# Tuning a minibinder against a Sel1 repeat protein

The target was a Sel1 repeat family protein from *Cephaloticoccus primus*, possibly a single domain of it. Its binding site was a mostly helical surface with an adjoining loop, and the binder was a 69-residue miniprotein.

Target sequence: MLEQDPAKADNGTGKGFYRLGEFFENGLDSLKPDLREAIHWYRKAATQHNHLHAQLTLGLIYLAEVKRGVTGSASNYAEAARWLRKAADQGHPEAQVLLAVMHLEGLGVRESESEAEAWLEKANQDGLAVSKDALRERLQITPFRDWDFAQWRVWR

Starting binder: MSEEEVIKKVFKIAKKQWRLYEEEEKSGYISRDSEEARSKVLELLEALKFIYRNDPSFPFDDDDEEEEE

Modelled complex:
Amino acid sequence: MLEQDPAKADNGTGKGFYRLGEFFENGLDSLKPDLREAIHWYRKAATQHNHLHAQLTLGLIYLAEVKRGVTGSASNYAEAARWLRKAADQGHPEAQVLLAVMHLEGLGVRESESEAEAWLEKANQDGLAVSKDALRERLQITPFRDWDFAQWRVWR
Amino acid sequence: MSEEEVIKKVFKIAKKQWRLYEEEEKSGYISRDSEEARSKVLELLEALKFIYRNDPSFPFDDDDEEEEE
Repeated sequence: MLEQDPAKADNGTGKGFYRLGEFFENGLDSLKPDLREAIHWYRKAATQHNHLHAQLTLGLIYLAEVKRGVTGSASNYAEAARWLRKAADQGHPEAQVLLAVMHLEGLGVRESESEAEAWLEKANQDGLAVSKDALRERLQITPFRDWDFAQWRVWR
Repeated sequence: MSEEEVIKKVFKIAKKQWRLYEEEEKSGYISRDSEEARSKVLELLEALKFIYRNDPSFPFDDDDEEEEE
């Protein structure tokens, strides 16, 4: 049966809103970059269409805003965690690892080693094995706010 | 500006940019930096065409016939 599923009919709409977000984020010749407008379209994709990469991208944007702000902001970490949780629940292993780090450090979420280990176990099941010890070593070298979050924007 | 008006404006800009890429390709000029940008513009155009495929007010053809001013 080739019945049109309403969720399937909307898959292209979520991708379209995601691409709108990208064009506002990066700009295009005559279109100047506009992060606030980009976030608006990413939020539509992420919420109305459960779009995985929009959720990840919003999480990463808010993590990057902590570094660009005057001081580390609890509200930016809370926003990042909320969006990363949605992507992590959909099985995105990079989002799961990032959320695990946030639990190790108590950033935007309650500090909890057990929650972090649970997310790392899920990331391993979803194709990205990272140990808690490796993460703690990296955090001692480079605080989380100084990580290059662009490298975590992995299409899955 | 309404969401629909924003989307229509973006579509016109992207379509104009795509036409410029086609003209560059016909002239034999292709830069390394434009390949990723070209793919993203095409993907945006295709996504918007799909979303609005049944909307008679959407300007699928308008920007090619307007002045470039």

The site held the target's hydrophobic Leu20, Phe23, Phe24 and Trp41, along with charged residues such as Arg19 and Lys44. Helices 1 and 2 of the binder lay against it. Each mutant was compared with the incumbent, the best design up to that point. All structures and outcomes here were predicted, not measured, and real binding may differ.

## 1. Ile51Leu

Ile51Leu, in the binder's helix 2, ranked better than the starting design. Isoleucine had rested against the target's Thr13 and Gly16, whereas leucine kept Thr13 and traded Gly16 for Phe17. Leucine branches farther from the backbone, which may have helped it reach the aromatic ring. The gain came even though the binder's Lys40 drew near the target's Arg19, another positive charge. This mutant became the incumbent.

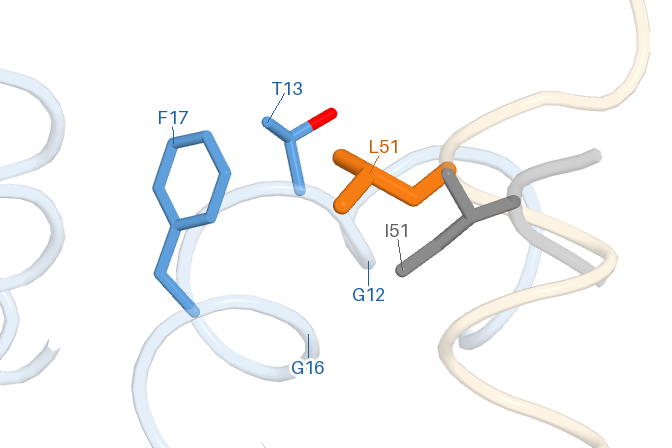
Ile51Leu with the target's Thr13, Gly16 and Phe17, showing the old side chain in gray, the new one in orange and target residues in blue. Here and below, any dashes link polar atoms that lie close in one sampled model; only those that persist from model to model count as bonds in the text.

## 2. Glu3Ala

Computed binding dropped sharply with Glu3Ala. This helix 1 glutamate had formed a hydrogen bond with the target's His40 and a salt bridge with Lys44, while lying against Trp41. Alanine is too short for that job and has no polar group. The model could no longer place the binder reliably, suggesting that the glutamate served as an anchor.

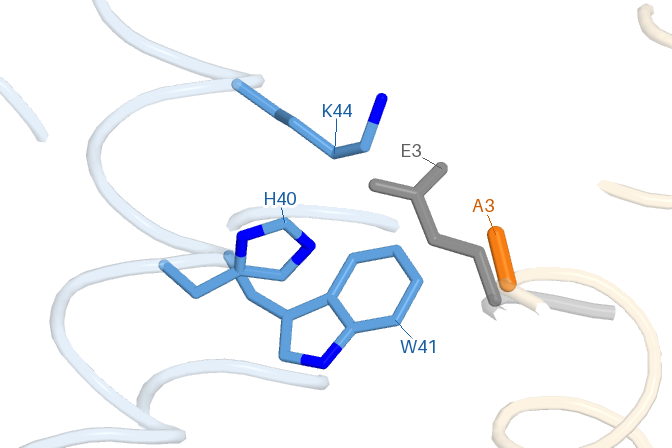
Glu3Ala beside the target's His40, Trp41 and Lys44.

## 3. Val6Trp

Val6Trp was expected to hurt a great deal. In helix 1, the compact valine had nestled against the target's Phe24 and Trp41. No dependable binding arrangement emerged for the mutant, so its contacts could not be read. A large, rigid indole probably had too little room beside those rings.

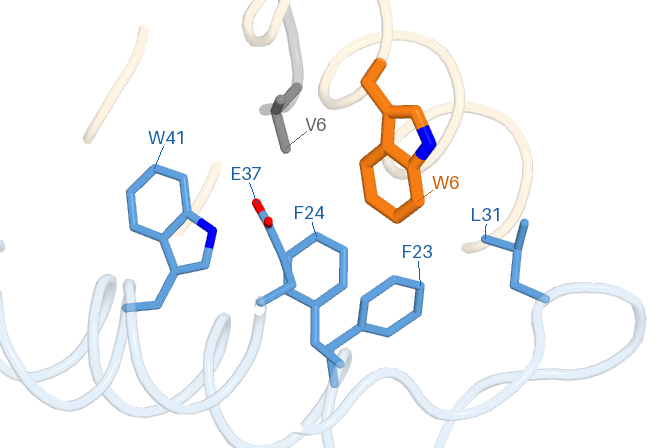
Val6Trp among the target's Phe24, Glu37 and Trp41.

## 4. Ile7Lys

The Ile7Lys mutant was far inferior by the score. The binder's isoleucine, also in helix 1, had covered the target's Leu20 and Trp41, and with lysine the predicted complex became uncertain. Burying a charge against nonpolar side chains means stripping away its water, a likely cost here.

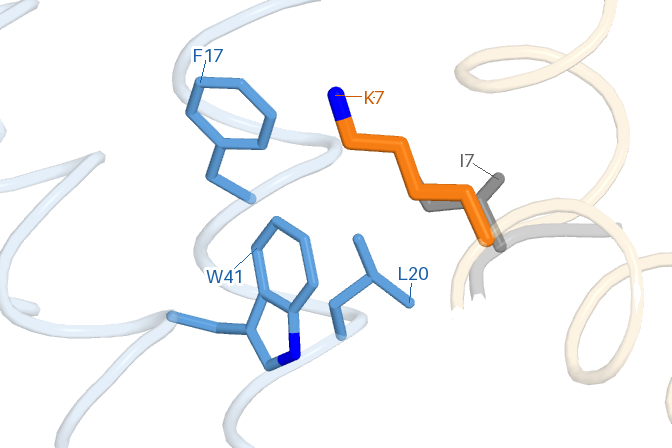
Ile7Lys with the target's Phe17, Leu20 and Trp41.

## 5. Leu44Phe

With Leu44Phe, computed binding rose sharply. The helix 2 leucine had touched the target's Arg19, Leu20 and Phe23, and phenylalanine kept them all while adding Gly16. Glycine leaves an open spot on a helix surface, which a flat ring may cover well.

Nearby, the binder's Val10 and Ile13 picked up the target's Leu31, and Lys40 settled against Arg19. Val10 lost the target's Phe23, and the binder's Leu48 lost Leu20. The replacement was kept, making Ile51Leu/Leu44Phe the incumbent.

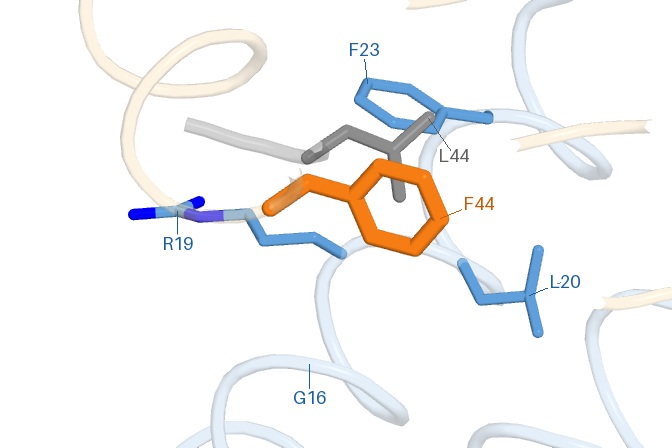
Leu44Phe against the target's Gly16, Arg19, Leu20 and Phe23.

## 6. Glu43Tyr

Glu43Tyr ranked much worse. The glutamate in helix 2 had leaned on the target's Lys15 and formed a salt bridge with Arg19. With tyrosine there, the model found no trustworthy way to dock the binder. A bulky, neutral ring was presumably a poor substitute for a negative charge in these positive surroundings.

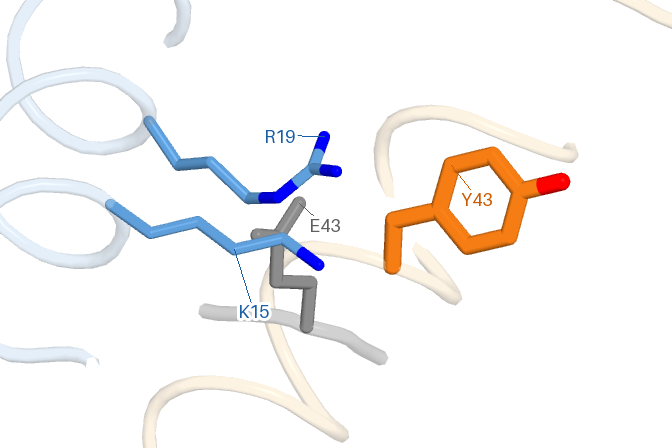
Glu43Tyr near the target's Lys15 and Arg19.

## 7. Phe44Trp

Phe44Trp was expected to make a much weaker binder. Tryptophan retained the target's Arg19 and Phe23, reached Leu28 and hydrogen-bonded to Glu22, but it left Gly16 and Leu20. The binder's Val10 and Ile13 also switched from the target's Leu31 to Phe23. The larger ring apparently did not fit where phenylalanine had sat, and its new contacts did not make up for the move.

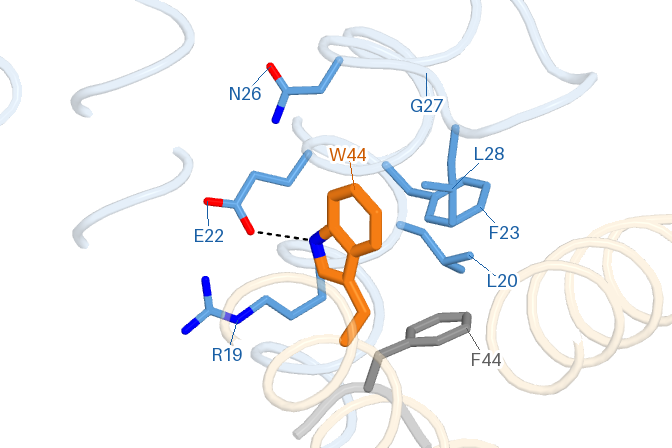
Phe44Trp with the target's Arg19, Leu20, Glu22, Phe23 and Leu28.

## 8. Ala14Asn

By the score, Ala14Asn was far inferior to the incumbent. This helix 1 alanine had only grazed the target's Leu28, yet replacing it left the binder's placement in doubt. So slight a contact did not explain the result. Asparagine is larger, more polar and less favorable in helices than alanine, and any of these traits may have mattered.

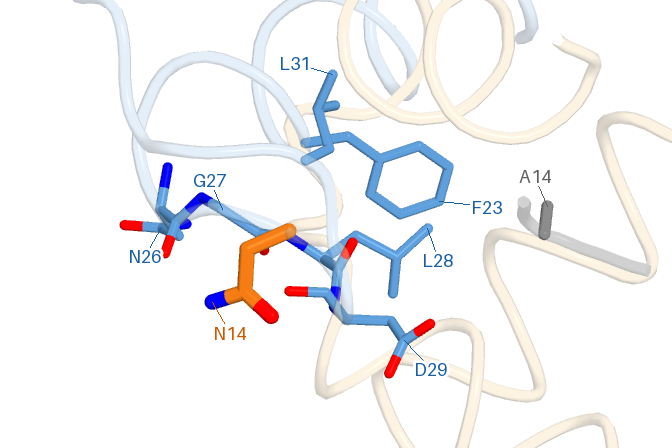
Ala14Asn, overlaid on the earlier design's pose, near the target's Phe23, Leu28 and Asp29.

## 9. Gln17Arg

Gln17Arg was expected to help. Farther along helix 1, glutamine had just brushed the target's loop residues Leu28 and Asp29. Arginine lay against Asp29 and formed a salt bridge with it, so its extra length and positive charge seemed to turn a marginal contact into a useful one. The incumbent became Ile51Leu/Leu44Phe/Gln17Arg.

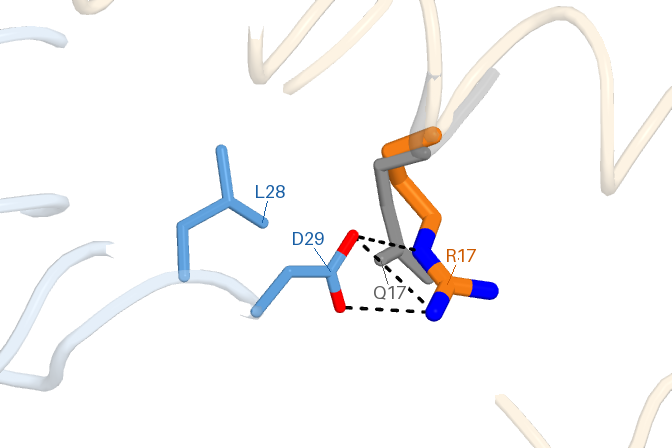
Gln17Arg beside the target's Leu28 and Asp29.

## 10. Lys9Met

Computed binding stayed about level with Lys9Met. The helix 1 lysine had made no consistent contact with the target, and methionine only skimmed Leu31. Meanwhile, the binder's Arg17 stopped packing closely with the target's Asp29. Position 9 seemed too peripheral for a hydrophobic side chain to add much, and the replacement was not kept.

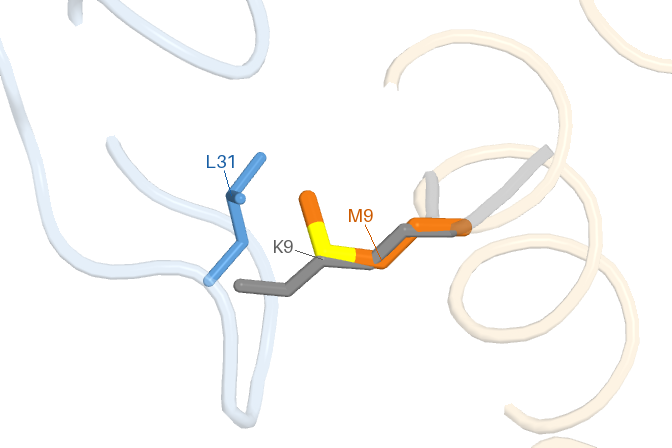
Lys9Met and the target's Leu31.

## 11. Val6Lys

Val6Lys ranked about the same as the incumbent. Lysine gave up valine's contacts with the target's Phe24 and Trp41 and formed a salt bridge with Glu37 instead, while the binder's Val10 regained Phe23. Unlike tryptophan, a flexible lysine could apparently bend toward a charged partner, in a roughly even trade. Valine stayed.

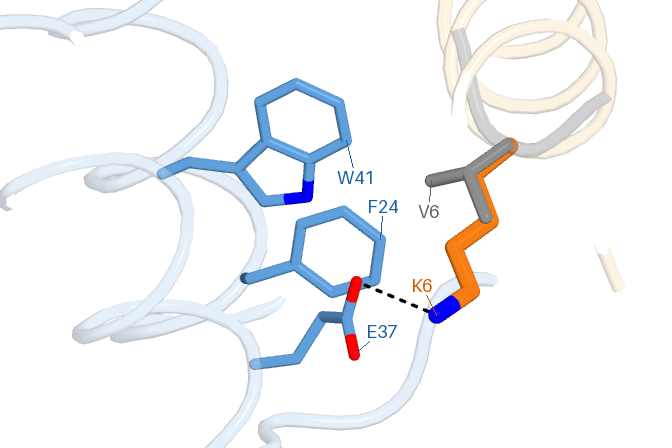
Val6Lys with the target's Phe24, Glu37 and Trp41.

## 12. Phe44Ser

Phe44Ser sent computed binding far down. Serine held on to the target's Phe23 but lost Gly16, Arg19 and Leu20. The binder's Leu48 returned to Leu20, and Arg17 lost its packing with the target's Asp29. Taken with the leucine and tryptophan results, this suggested a hydrophobic space of definite size that phenylalanine filled best.

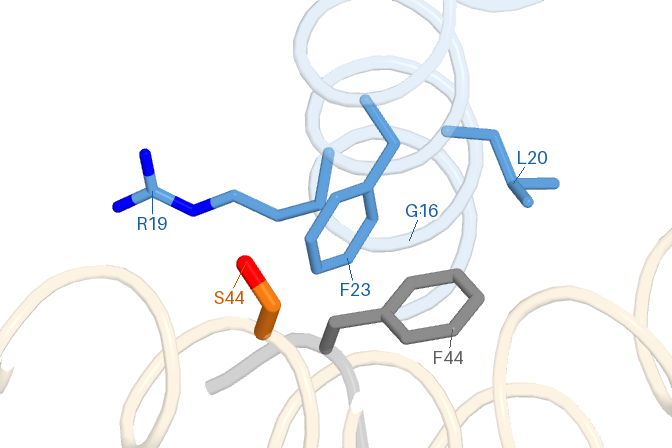
Phe44Ser facing the target's Gly16, Arg19, Leu20 and Phe23.

## 13. Val10Trp

The Val10Trp mutant ranked far below the incumbent. Valine, in helix 1, had sat among the target's Leu20, Phe24 and Leu31. Tryptophan kept Phe24 and Leu31 but exchanged Leu20 for Phe23 and Gly27, and the binder moved on the target.

Some new contacts formed, but the binder's Glu3, Val6 and Arg17 lost their packing with the target's Lys44, Trp41 and Asp29, respectively. The extra bulk probably levered helix 1 out of its seat.

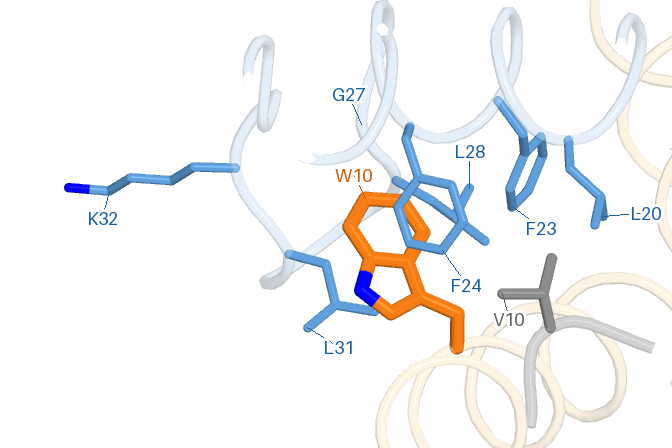
Val10Trp among the target's Leu20, Phe23, Phe24, Gly27 and Leu31.

## 14. Ala14Leu

Ala14Leu was expected to give a weaker binder. Leucine made fuller contact than alanine had, meeting the target's Phe23 and Leu28. However, the binder's Ile13, Arg17 and Lys40 no longer sat snugly against the target's Leu28, Asp29 and Glu22, respectively. Since asparagine had also fared poorly, position 14 likely needed to stay small for its neighbors to reach the target.

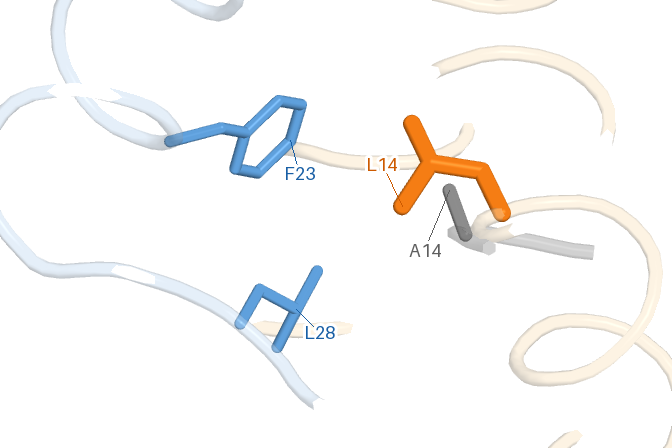
Ala14Leu next to the target's Phe23 and Leu28.

## 15. Glu3Tyr

Glu3Tyr was expected to hurt considerably. Tyrosine still touched the target's His40 and Trp41, but the hydrogen bond to His40 and the salt bridge to Lys44 were gone. Among other rearrangements, the binder's Val10 left the target's Leu20 and Leu31 for Phe23. With both a small and a large neutral residue ranking far worse, the carboxylate appeared to be what mattered.

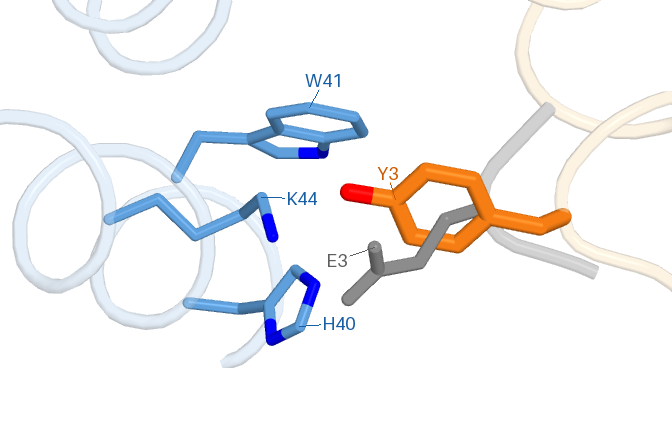
Glu3Tyr with the target's His40, Trp41 and Lys44.

## 16. Lys40Arg

Lys40Arg was neither clearly superior nor inferior by the score. The helix 2 lysine had formed a salt bridge with the target's Glu22 while lying against the similarly charged Arg19. Arginine did the same, though without lysine's close packing against Glu22. The balance of attraction and repulsion was probably little changed, and lysine was retained.

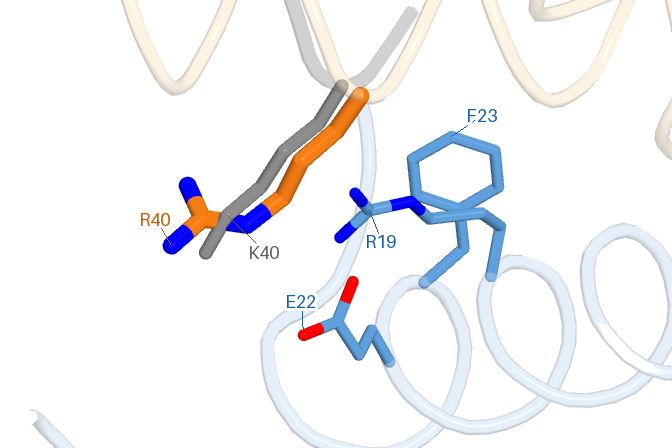
Lys40Arg near the target's Arg19, Glu22 and Phe23.

## The final design

The best design overall was Ile51Leu/Leu44Phe/Gln17Arg. It ranked far better than the start, and its interface was predicted with confidence.

Final binder: MSEEEVIKKVFKIAKKRWRLYEEEEKSGYISRDSEEARSKVLEFLEALKFLYRNDPSFPFDDDDEEEEE

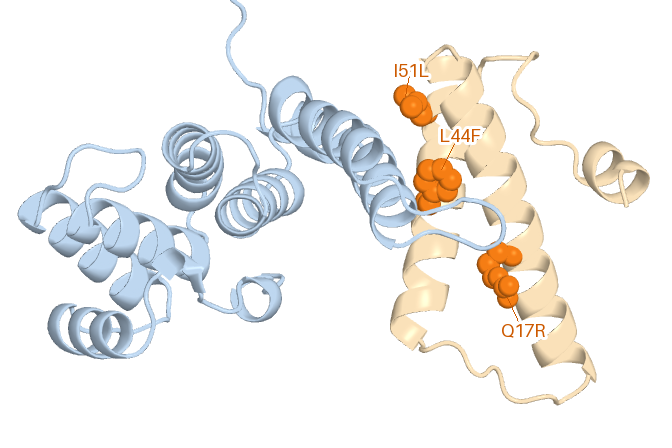
The whole final complex, with the target in pale blue, the binder in pale orange and the side chains that differ from the start as orange spheres.

## What this target wants from a binder

The predictions favored a closely fitted hydrophobic center. On helix 2, that meant phenylalanine at position 44, covering the target's Gly16, Arg19, Leu20 and Phe23, and leucine at 51, reaching Thr13 and Phe17. On helix 1, they favored Ile7 against the target's Trp41, a compact Val10 among Leu20, Phe24 and Leu31, and a small Ala14.

Around that center, they favored complementary charges: the binder's Glu3 with the target's His40 and Lys44, Glu43 with Arg19, and Arg17 with Asp29. There was some latitude at binder position 6 (valine or lysine), 9 (lysine or methionine) and 40 (lysine or arginine).

The changes to avoid, by these predictions, were removing the acid at position 3 or 43, putting lysine at 7, shrinking 44 to serine, enlarging 14, and placing tryptophan at 6, 10 or 44. Added bulk tended to pay off only when it fitted without displacing the binder's key contacts.